The starting design was a 71-residue minibinder, two helices joined by a short loop, modelled against a winged helix-turn-helix transcriptional regulator.

Target sequence: MDDETLSRILKAAGDTTRRRILTLLVQEGALRVTALAAHFDMSLNSVSKHIKVLEEAGLVTRRTVGREHFIAAELEPLKVTEAWFGDLKSIWELRLEALEELLVAKDDDNAPTGNARSGTARNGTA

Starting binder sequence: SKKKKKALKQTKKQIKELRKFIKELSSILNELLSKGELSEEMAEWLSSIINQFKEIKEKFKKLYKEGLKNL

Both binder helices lay along a largely hydrophobic stretch of target helix running from Trp84 to Leu103. The binder's Leu18, Phe21, Phe53 and Phe60 gathered around the target's Trp92, while its Leu25, Trp45 and Ile49 covered Phe85. Nearer the loop, the binder's Ile28 and Met42 met the target's Leu10 and Ala13. Salt bridges tied the binder's Lys4, Glu17 and Glu41 to the target's Asp107, Arg95 and Arg19, respectively.

All structures and outcomes described here were computed, not measured. Each trial made one or two substitutions in the incumbent, the best design up to that point, and was compared with it.

## Trial 1: Position 52

Changing glutamine 52 to arginine, in the second helix, left predicted affinity about the same. Gln52 had hydrogen-bonded to the target's Lys89, whereas the arginine only rested against it. Neither the lost bond nor the neighboring positive charges seemed to cost much, and the starting design remained the incumbent.

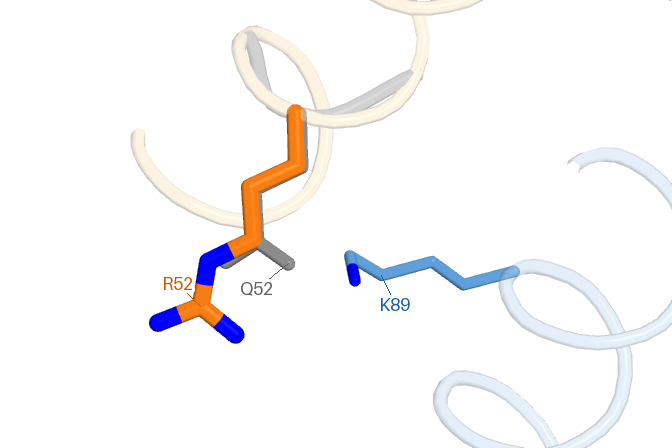
Glutamine 52 to arginine beside the target's Lys89, with the old binder overlaid on the new pose, the old side chain gray, the new one orange and the target blue. Throughout, dashed lines are the polar contacts of just the one model drawn; the text counts only contacts that most of the models share.

## Trial 2: Position 59

Lysine 59 to arginine, farther along that helix, also scored level with the incumbent. Both side chains lay against the target's Leu96, a contact that the hydrocarbon stem of either can supply. The lysine stayed.

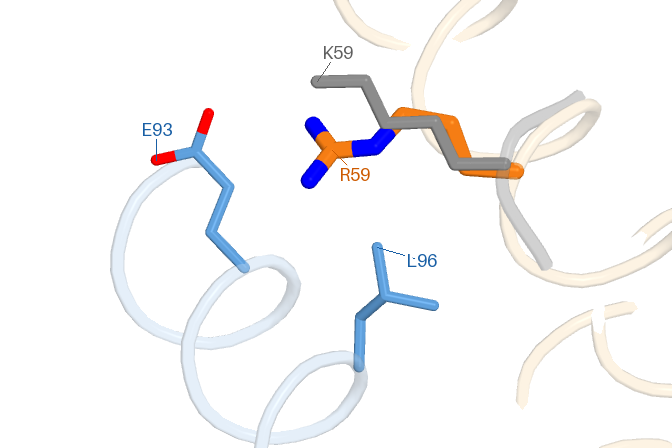
Lysine 59 to arginine, with the target's Glu93 and Leu96.

## Trial 3: Position 37

In the loop, glutamate 37 to serine made no real difference to the score. The glutamate had only grazed the target's Gly14, while serine hydrogen-bonded to Asp15 and used its backbone to bond with Thr16. These bonds may have done little more than replace bonds to water, and the substitution was not kept.

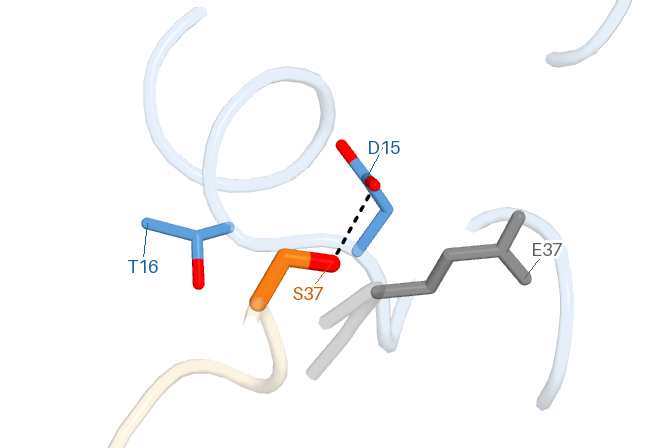
Glutamate 37 to serine near the target's Asp15 and Thr16, with the old binder overlaid on the new pose.

## Trial 4: Position 41

With glutamate 41 changed to arginine, early in the second helix, the design was predicted to bind about as well as before. The salt bridge to the target's Arg19 disappeared, and the new side chain found no lasting partner. That bridge apparently contributed little, though Glu41 was retained.

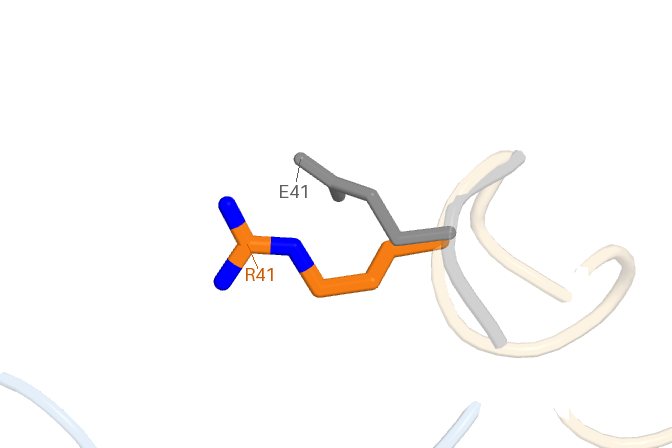
Glutamate 41 to arginine, with the old binder overlaid on the new pose and no target residue near enough to show.

## Trial 5: Position 42

Next door, methionine 42 to phenylalanine improved the modelled interface. Methionine had reached only the target's Ala13, but the ring contacted Leu10, Ala13, Gly14 and Arg19. Alanine and glycine leave room on a protein surface, which a broad, flat side chain probably filled well. The binder's Glu37 and Ser39 also gained backbone hydrogen bonds to the target's Thr16. This design became the incumbent.

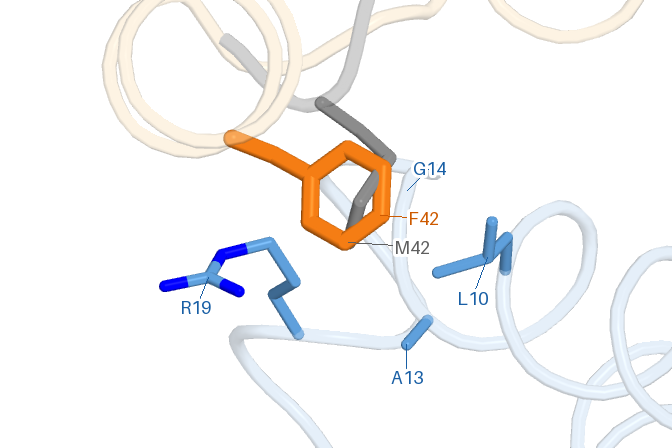
Methionine 42 to phenylalanine among the target's Leu10, Ala13, Gly14 and Arg19.

## Trial 6: Position 42

Phenylalanine 42 to leucine decreased predicted affinity. Like methionine, leucine touched only the target's Ala13, and the loop lost the bonds to Thr16 that had arrived with the ring. Hydrophobicity alone seemed insufficient without the reach and shape to go with it, so Phe42 stayed.

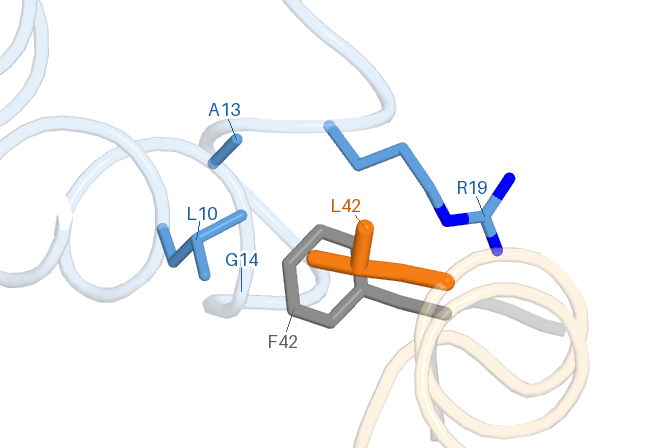
Phenylalanine 42 to leucine, with the target's Leu10, Ala13, Gly14 and Arg19.

## Trial 7: Positions 14 and 42

Glutamine 14 to glutamate, in the first helix, together with phenylalanine 42 to glutamate, scored far below the incumbent. Glu14 kept the hydrogen bond to the target's Trp92 and formed a salt bridge with Arg95, while the binder's Glu17 lost its own bridge to that arginine. Glu42 held no stable contact. Losing the ring was the likelier cause, but this rejected pair could not separate the two effects.

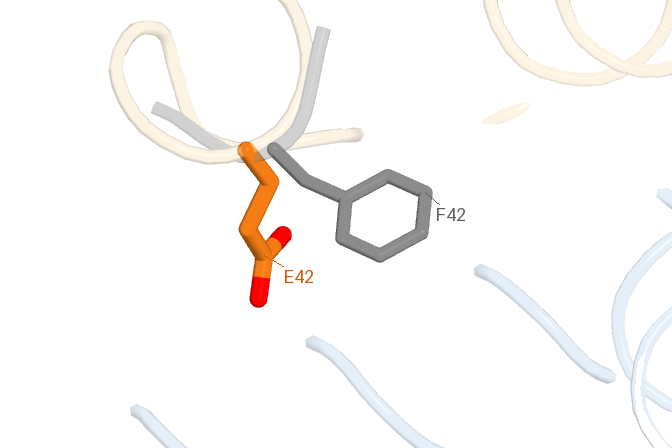
Phenylalanine 42 to glutamate, with the old binder overlaid on the new pose and no target residue within drawing range.

## Trial 8: Position 42

On its own, phenylalanine 42 to glutamate made the modelled interface deteriorate sharply. This time the glutamate formed a salt bridge with the target's Arg19, but contact with Leu10, Ala13 and Gly14 was gone, as were backbone bonds from the binder's loop. A charge pair was evidently a poor exchange for the ring, and this substitution alone could account for a loss like the previous one.

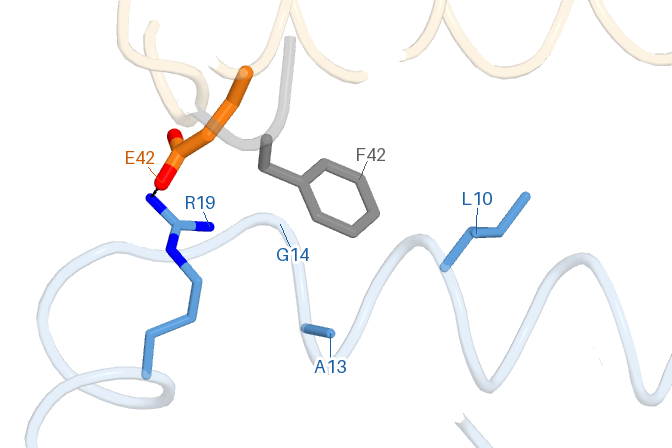
Phenylalanine 42 to glutamate, with the target's Leu10, Ala13, Gly14 and Arg19.

## Trial 9: Positions 21 and 37

A design combining phenylalanine 21 to tryptophan with glutamate 37 to alanine was inferior by the score. In the first helix, Trp21 preserved contacts with the target's Trp84, Phe85, Leu88 and Trp92 and added Leu6. Ala37 kept the backbone bonds to the target's Thr16 and removed a negative charge near Asp15. Both looked reasonable locally, although the binder's Ser39 lost its backbone bond to the target's Gly14. The contacts did not clearly explain the decline, and neither substitution was kept.

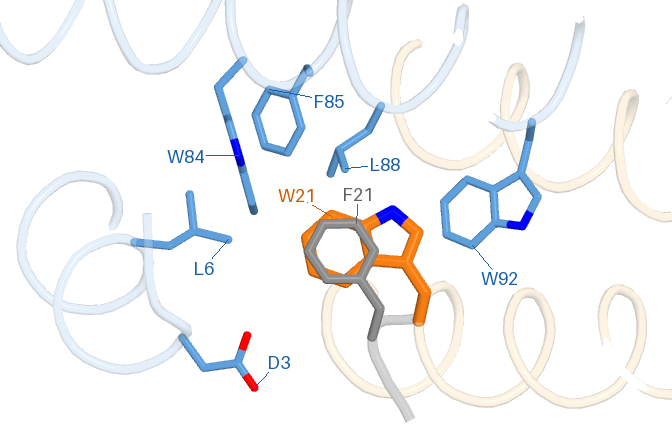
Phenylalanine 21 to tryptophan, with the target's Asp3, Leu6, Trp84, Phe85, Leu88 and Trp92.

## Trial 10: Position 11

Predicted affinity held steady when threonine 11, in the first helix, was changed to valine. Threonine had brushed the target's Leu99 and Leu103, and valine, with a methyl in place of the hydroxyl, settled against Leu99. The chemistry suited a leucine neighbor, but the incumbent stood.

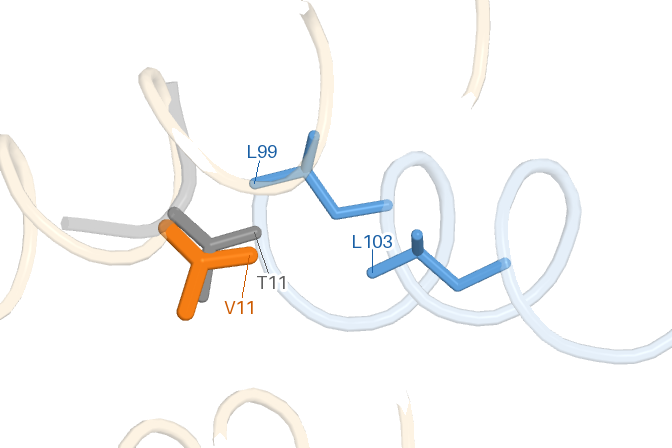
Threonine 11 to valine near the target's Leu99 and Leu103.

## Trial 11: Position 18

Leucine 18 to phenylalanine gave a design predicted to bind worse. Either residue lay against the target's Trp92, but the surroundings rearranged. The binder's Gln14 traded its hydrogen bond to Trp92 for a packing contact, and its Ala7 and Gln10 lost touch with the target's Leu103 and Leu99, despite some new packing nearby. The ring may have crowded an already occupied site, and Leu18 was retained.

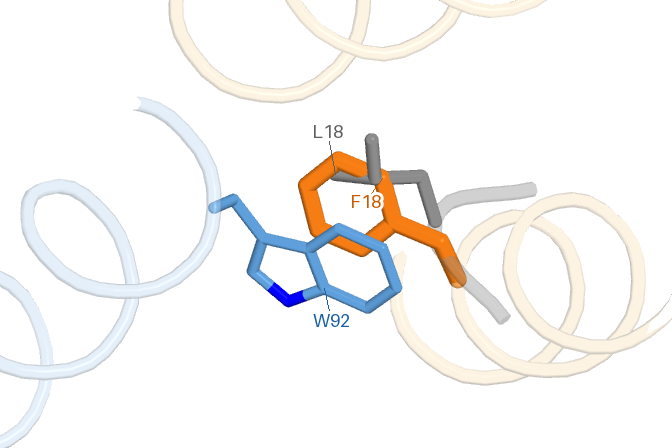
Leucine 18 to phenylalanine against the target's Trp92.

## Trial 12: Position 42

Phenylalanine 42 to glutamine scored below the incumbent. The amide hydrogen-bonded to the backbone of the target's Ala13, but the ring's broad packing was lost, along with the backbone bonds from the binder's Glu37 to the target's Thr16. As with leucine and glutamate, a side chain that covered less of the patch seemed to support the loop less well. Phe42 stayed.

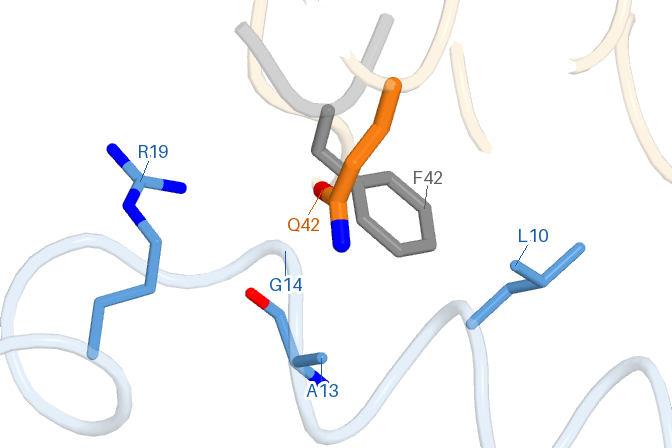
Phenylalanine 42 to glutamine, with the target's Leu10, Ala13, Gly14 and Arg19.

## Trial 13: Positions 17 and 60

The modelled interface deteriorated when glutamate 17 to tryptophan was paired with phenylalanine 60 to isoleucine. In the first helix, Trp17 gave up the salt bridge to the target's Arg95 and lay on Leu88 and Trp92. In the second, the smaller Ile60 held Trp92 and Leu99 but no longer reached Arg95 or Leu96. The binder's Gln14 again lost its bond to Trp92. Either substitution could have been responsible, and both were dropped.

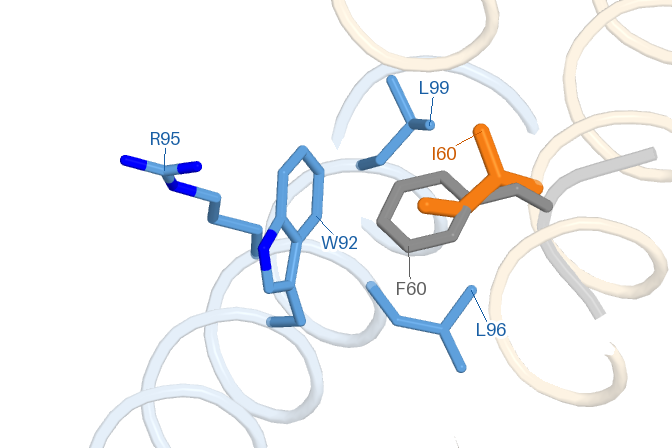
Phenylalanine 60 to isoleucine, with the target's Trp92, Arg95, Leu96 and Leu99.

## Trial 14: Position 52

Glutamine 52 to glutamate neither raised nor lowered the score appreciably, and was not adopted. The hydrogen bond to the target's Lys89 became a salt bridge. With neutral, positive and negative residues faring alike, charge appeared to matter little here, perhaps because water screened it.

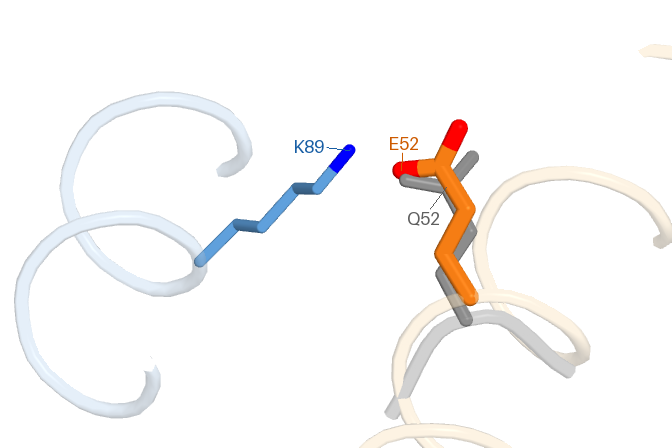
Glutamine 52 to glutamate beside the target's Lys89.

## Trial 15: Positions 11 and 46

Predicted affinity decreased steeply with threonine 11 to valine plus leucine 46 to glutamine. Val11 met the target's Leu99 as before. Leu46, in the second helix, had only skimmed the target's Leu10, and glutamine made no lasting contact. Yet the whole pose shifted, and the binder's Phe21 and Ile28 came away from the target's Trp84 and Leu10.

Since valine alone had been neutral, suspicion fell on Gln46. The leucine may have braced the binder's own helices, a job poorly suited to a polar amide. The pair was discarded.

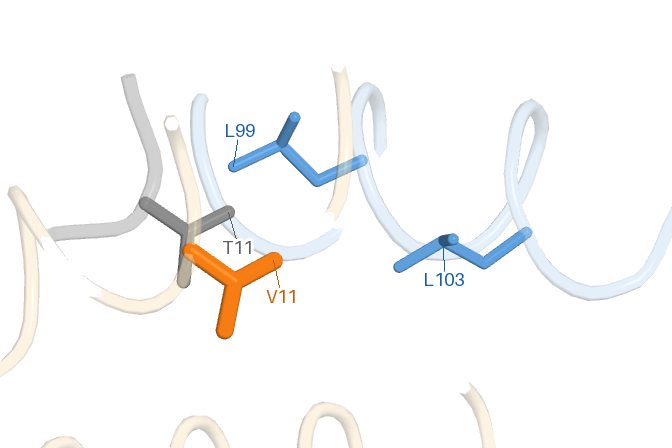
Threonine 11 to valine, with the target's Leu99 and Leu103.

## Trial 16: Position 3

Near the binder's amino terminus, lysine 3 to glutamate left the modelled interface essentially unchanged. Neither residue engaged the target consistently, which probably explains why reversing the charge did so little. The incumbent was unaltered.

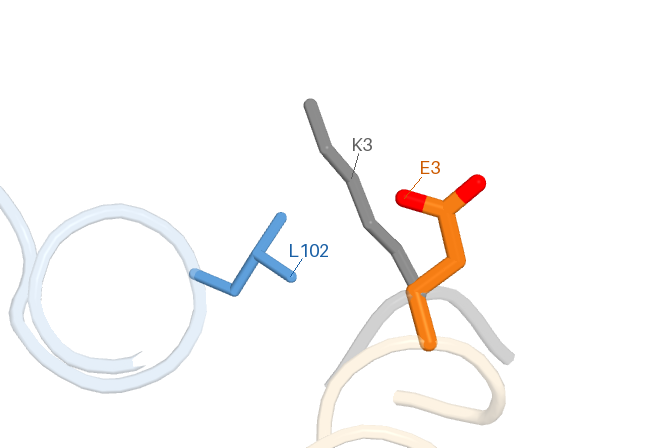
Lysine 3 to glutamate, with the target's Leu102.

## Trial 17: Positions 32 and 37

Leucine 32 to glutamine and glutamate 37 to threonine together scored above the incumbent. Late in the first helix, Gln32 still rested on the target's Lys11 and added a hydrogen bond to its backbone. In the loop, Thr37 replaced a like-charge encounter with the target's Asp15 by a hydrogen bond, while keeping the backbone bonds to Thr16.

Both suited this polar edge, but neither could be credited alone, particularly as serine had made similar bonds at position 37 without benefit in the starting design. Both were carried forward in the new incumbent.

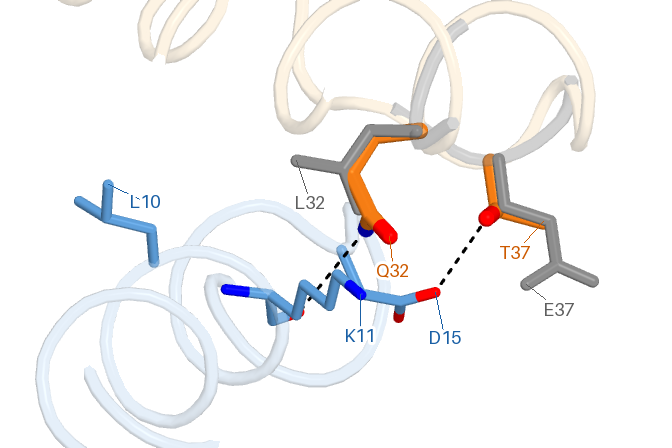
Glutamate 37 to threonine and leucine 32 to glutamine, with the target's Leu10, Lys11 and Asp15.

## Trial 18: Position 24

Glutamate 24 to phenylalanine, midway along the first helix, increased predicted affinity. The glutamate had sat close to the target's similarly charged Asp3, whereas the ring lay across Asp3, Leu6 and Ser7. Relief of repulsion and added packing probably both helped, outweighing a lost contact between the binder's Lys4 and the target's Leu103. This design took over as the incumbent.

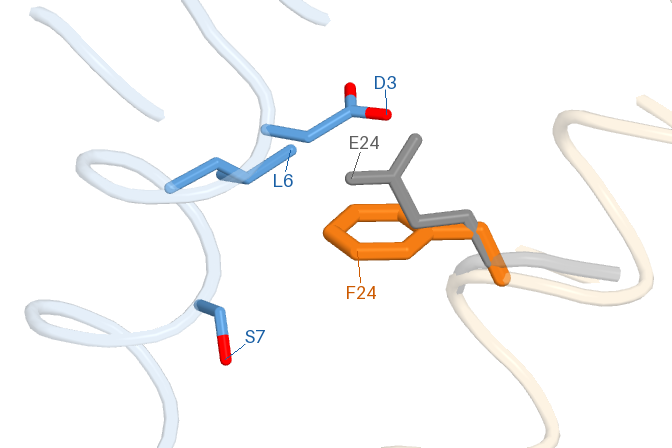
Glutamate 24 to phenylalanine against the target's Asp3, Leu6 and Ser7.

## Trial 19: Positions 42 and 53

Phenylalanine 42 to glutamine with phenylalanine 53 to methionine, both in the second helix, was predicted to bind far worse. Gln42 touched only the target's Arg19, and the loop lost bonds to Gly14, Asp15 and Thr16. Met53 retained the target's Lys89 and Trp92 but let go of Phe85 and Leu88. Gln42 had already been unfavorable alone. Thinner packing at position 53 may have deepened the loss, though methionine was never tested separately. Both were rejected.

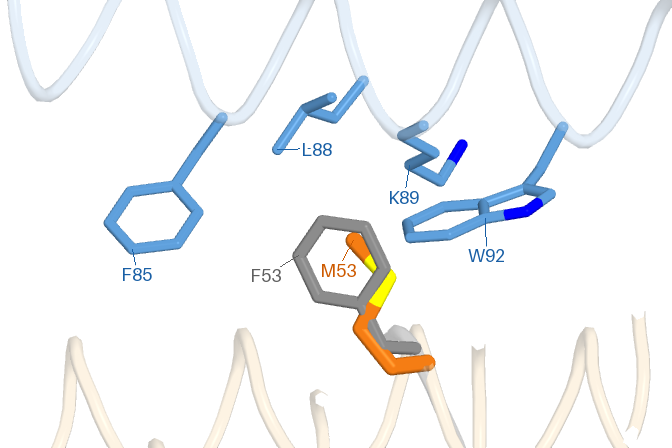
Phenylalanine 53 to methionine, with the target's Phe85, Leu88, Lys89 and Trp92.

## What this target wants

The best design came from trial 18 and carried Phe24, Gln32, Thr37 and Phe42. It scored far above the start, with a confidently predicted interface.

Final binder sequence: SKKKKKALKQTKKQIKELRKFIKFLSSILNEQLSKGTLSEEFAEWLSSIINQFKEIKEKFKKLYKEGLKNL

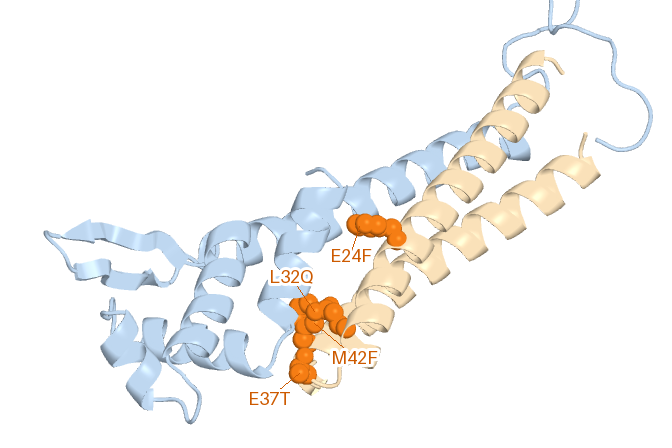
The final complex, with the target pale blue, the binder pale orange and the side chains that differ from the start shown as orange spheres.

The predictions favor keeping a hydrophobic center, with the binder's Leu18, Phe21, Phe53 and Phe60 around the target's Trp92 and its Leu25, Trp45 and Ile49 over Phe85. No design that altered this center scored better, although only position 18 was changed alone.

The gains came near the target's amino terminus. The clearest preference was for phenylalanine at binder position 42, spanning the target's Leu10, Ala13, Gly14 and Arg19, where methionine, leucine, glutamine and glutamate all scored lower. Phenylalanine was also favored at position 24, over the target's Asp3, Leu6 and Ser7. As a pair, neutral hydrogen-bonding residues at positions 32 and 37 suited the target's Lys11 and Asp15.

The predictions argue against extra bulk at binder position 18, trading the ring at 42 for a polar bond and, less directly, a polar residue at 46 or an acid facing the target's Asp3. Charge changes at positions 3, 41 and 52 made little difference. The modelled target responded most consistently to side chains that covered its available surface while leaving the center undisturbed.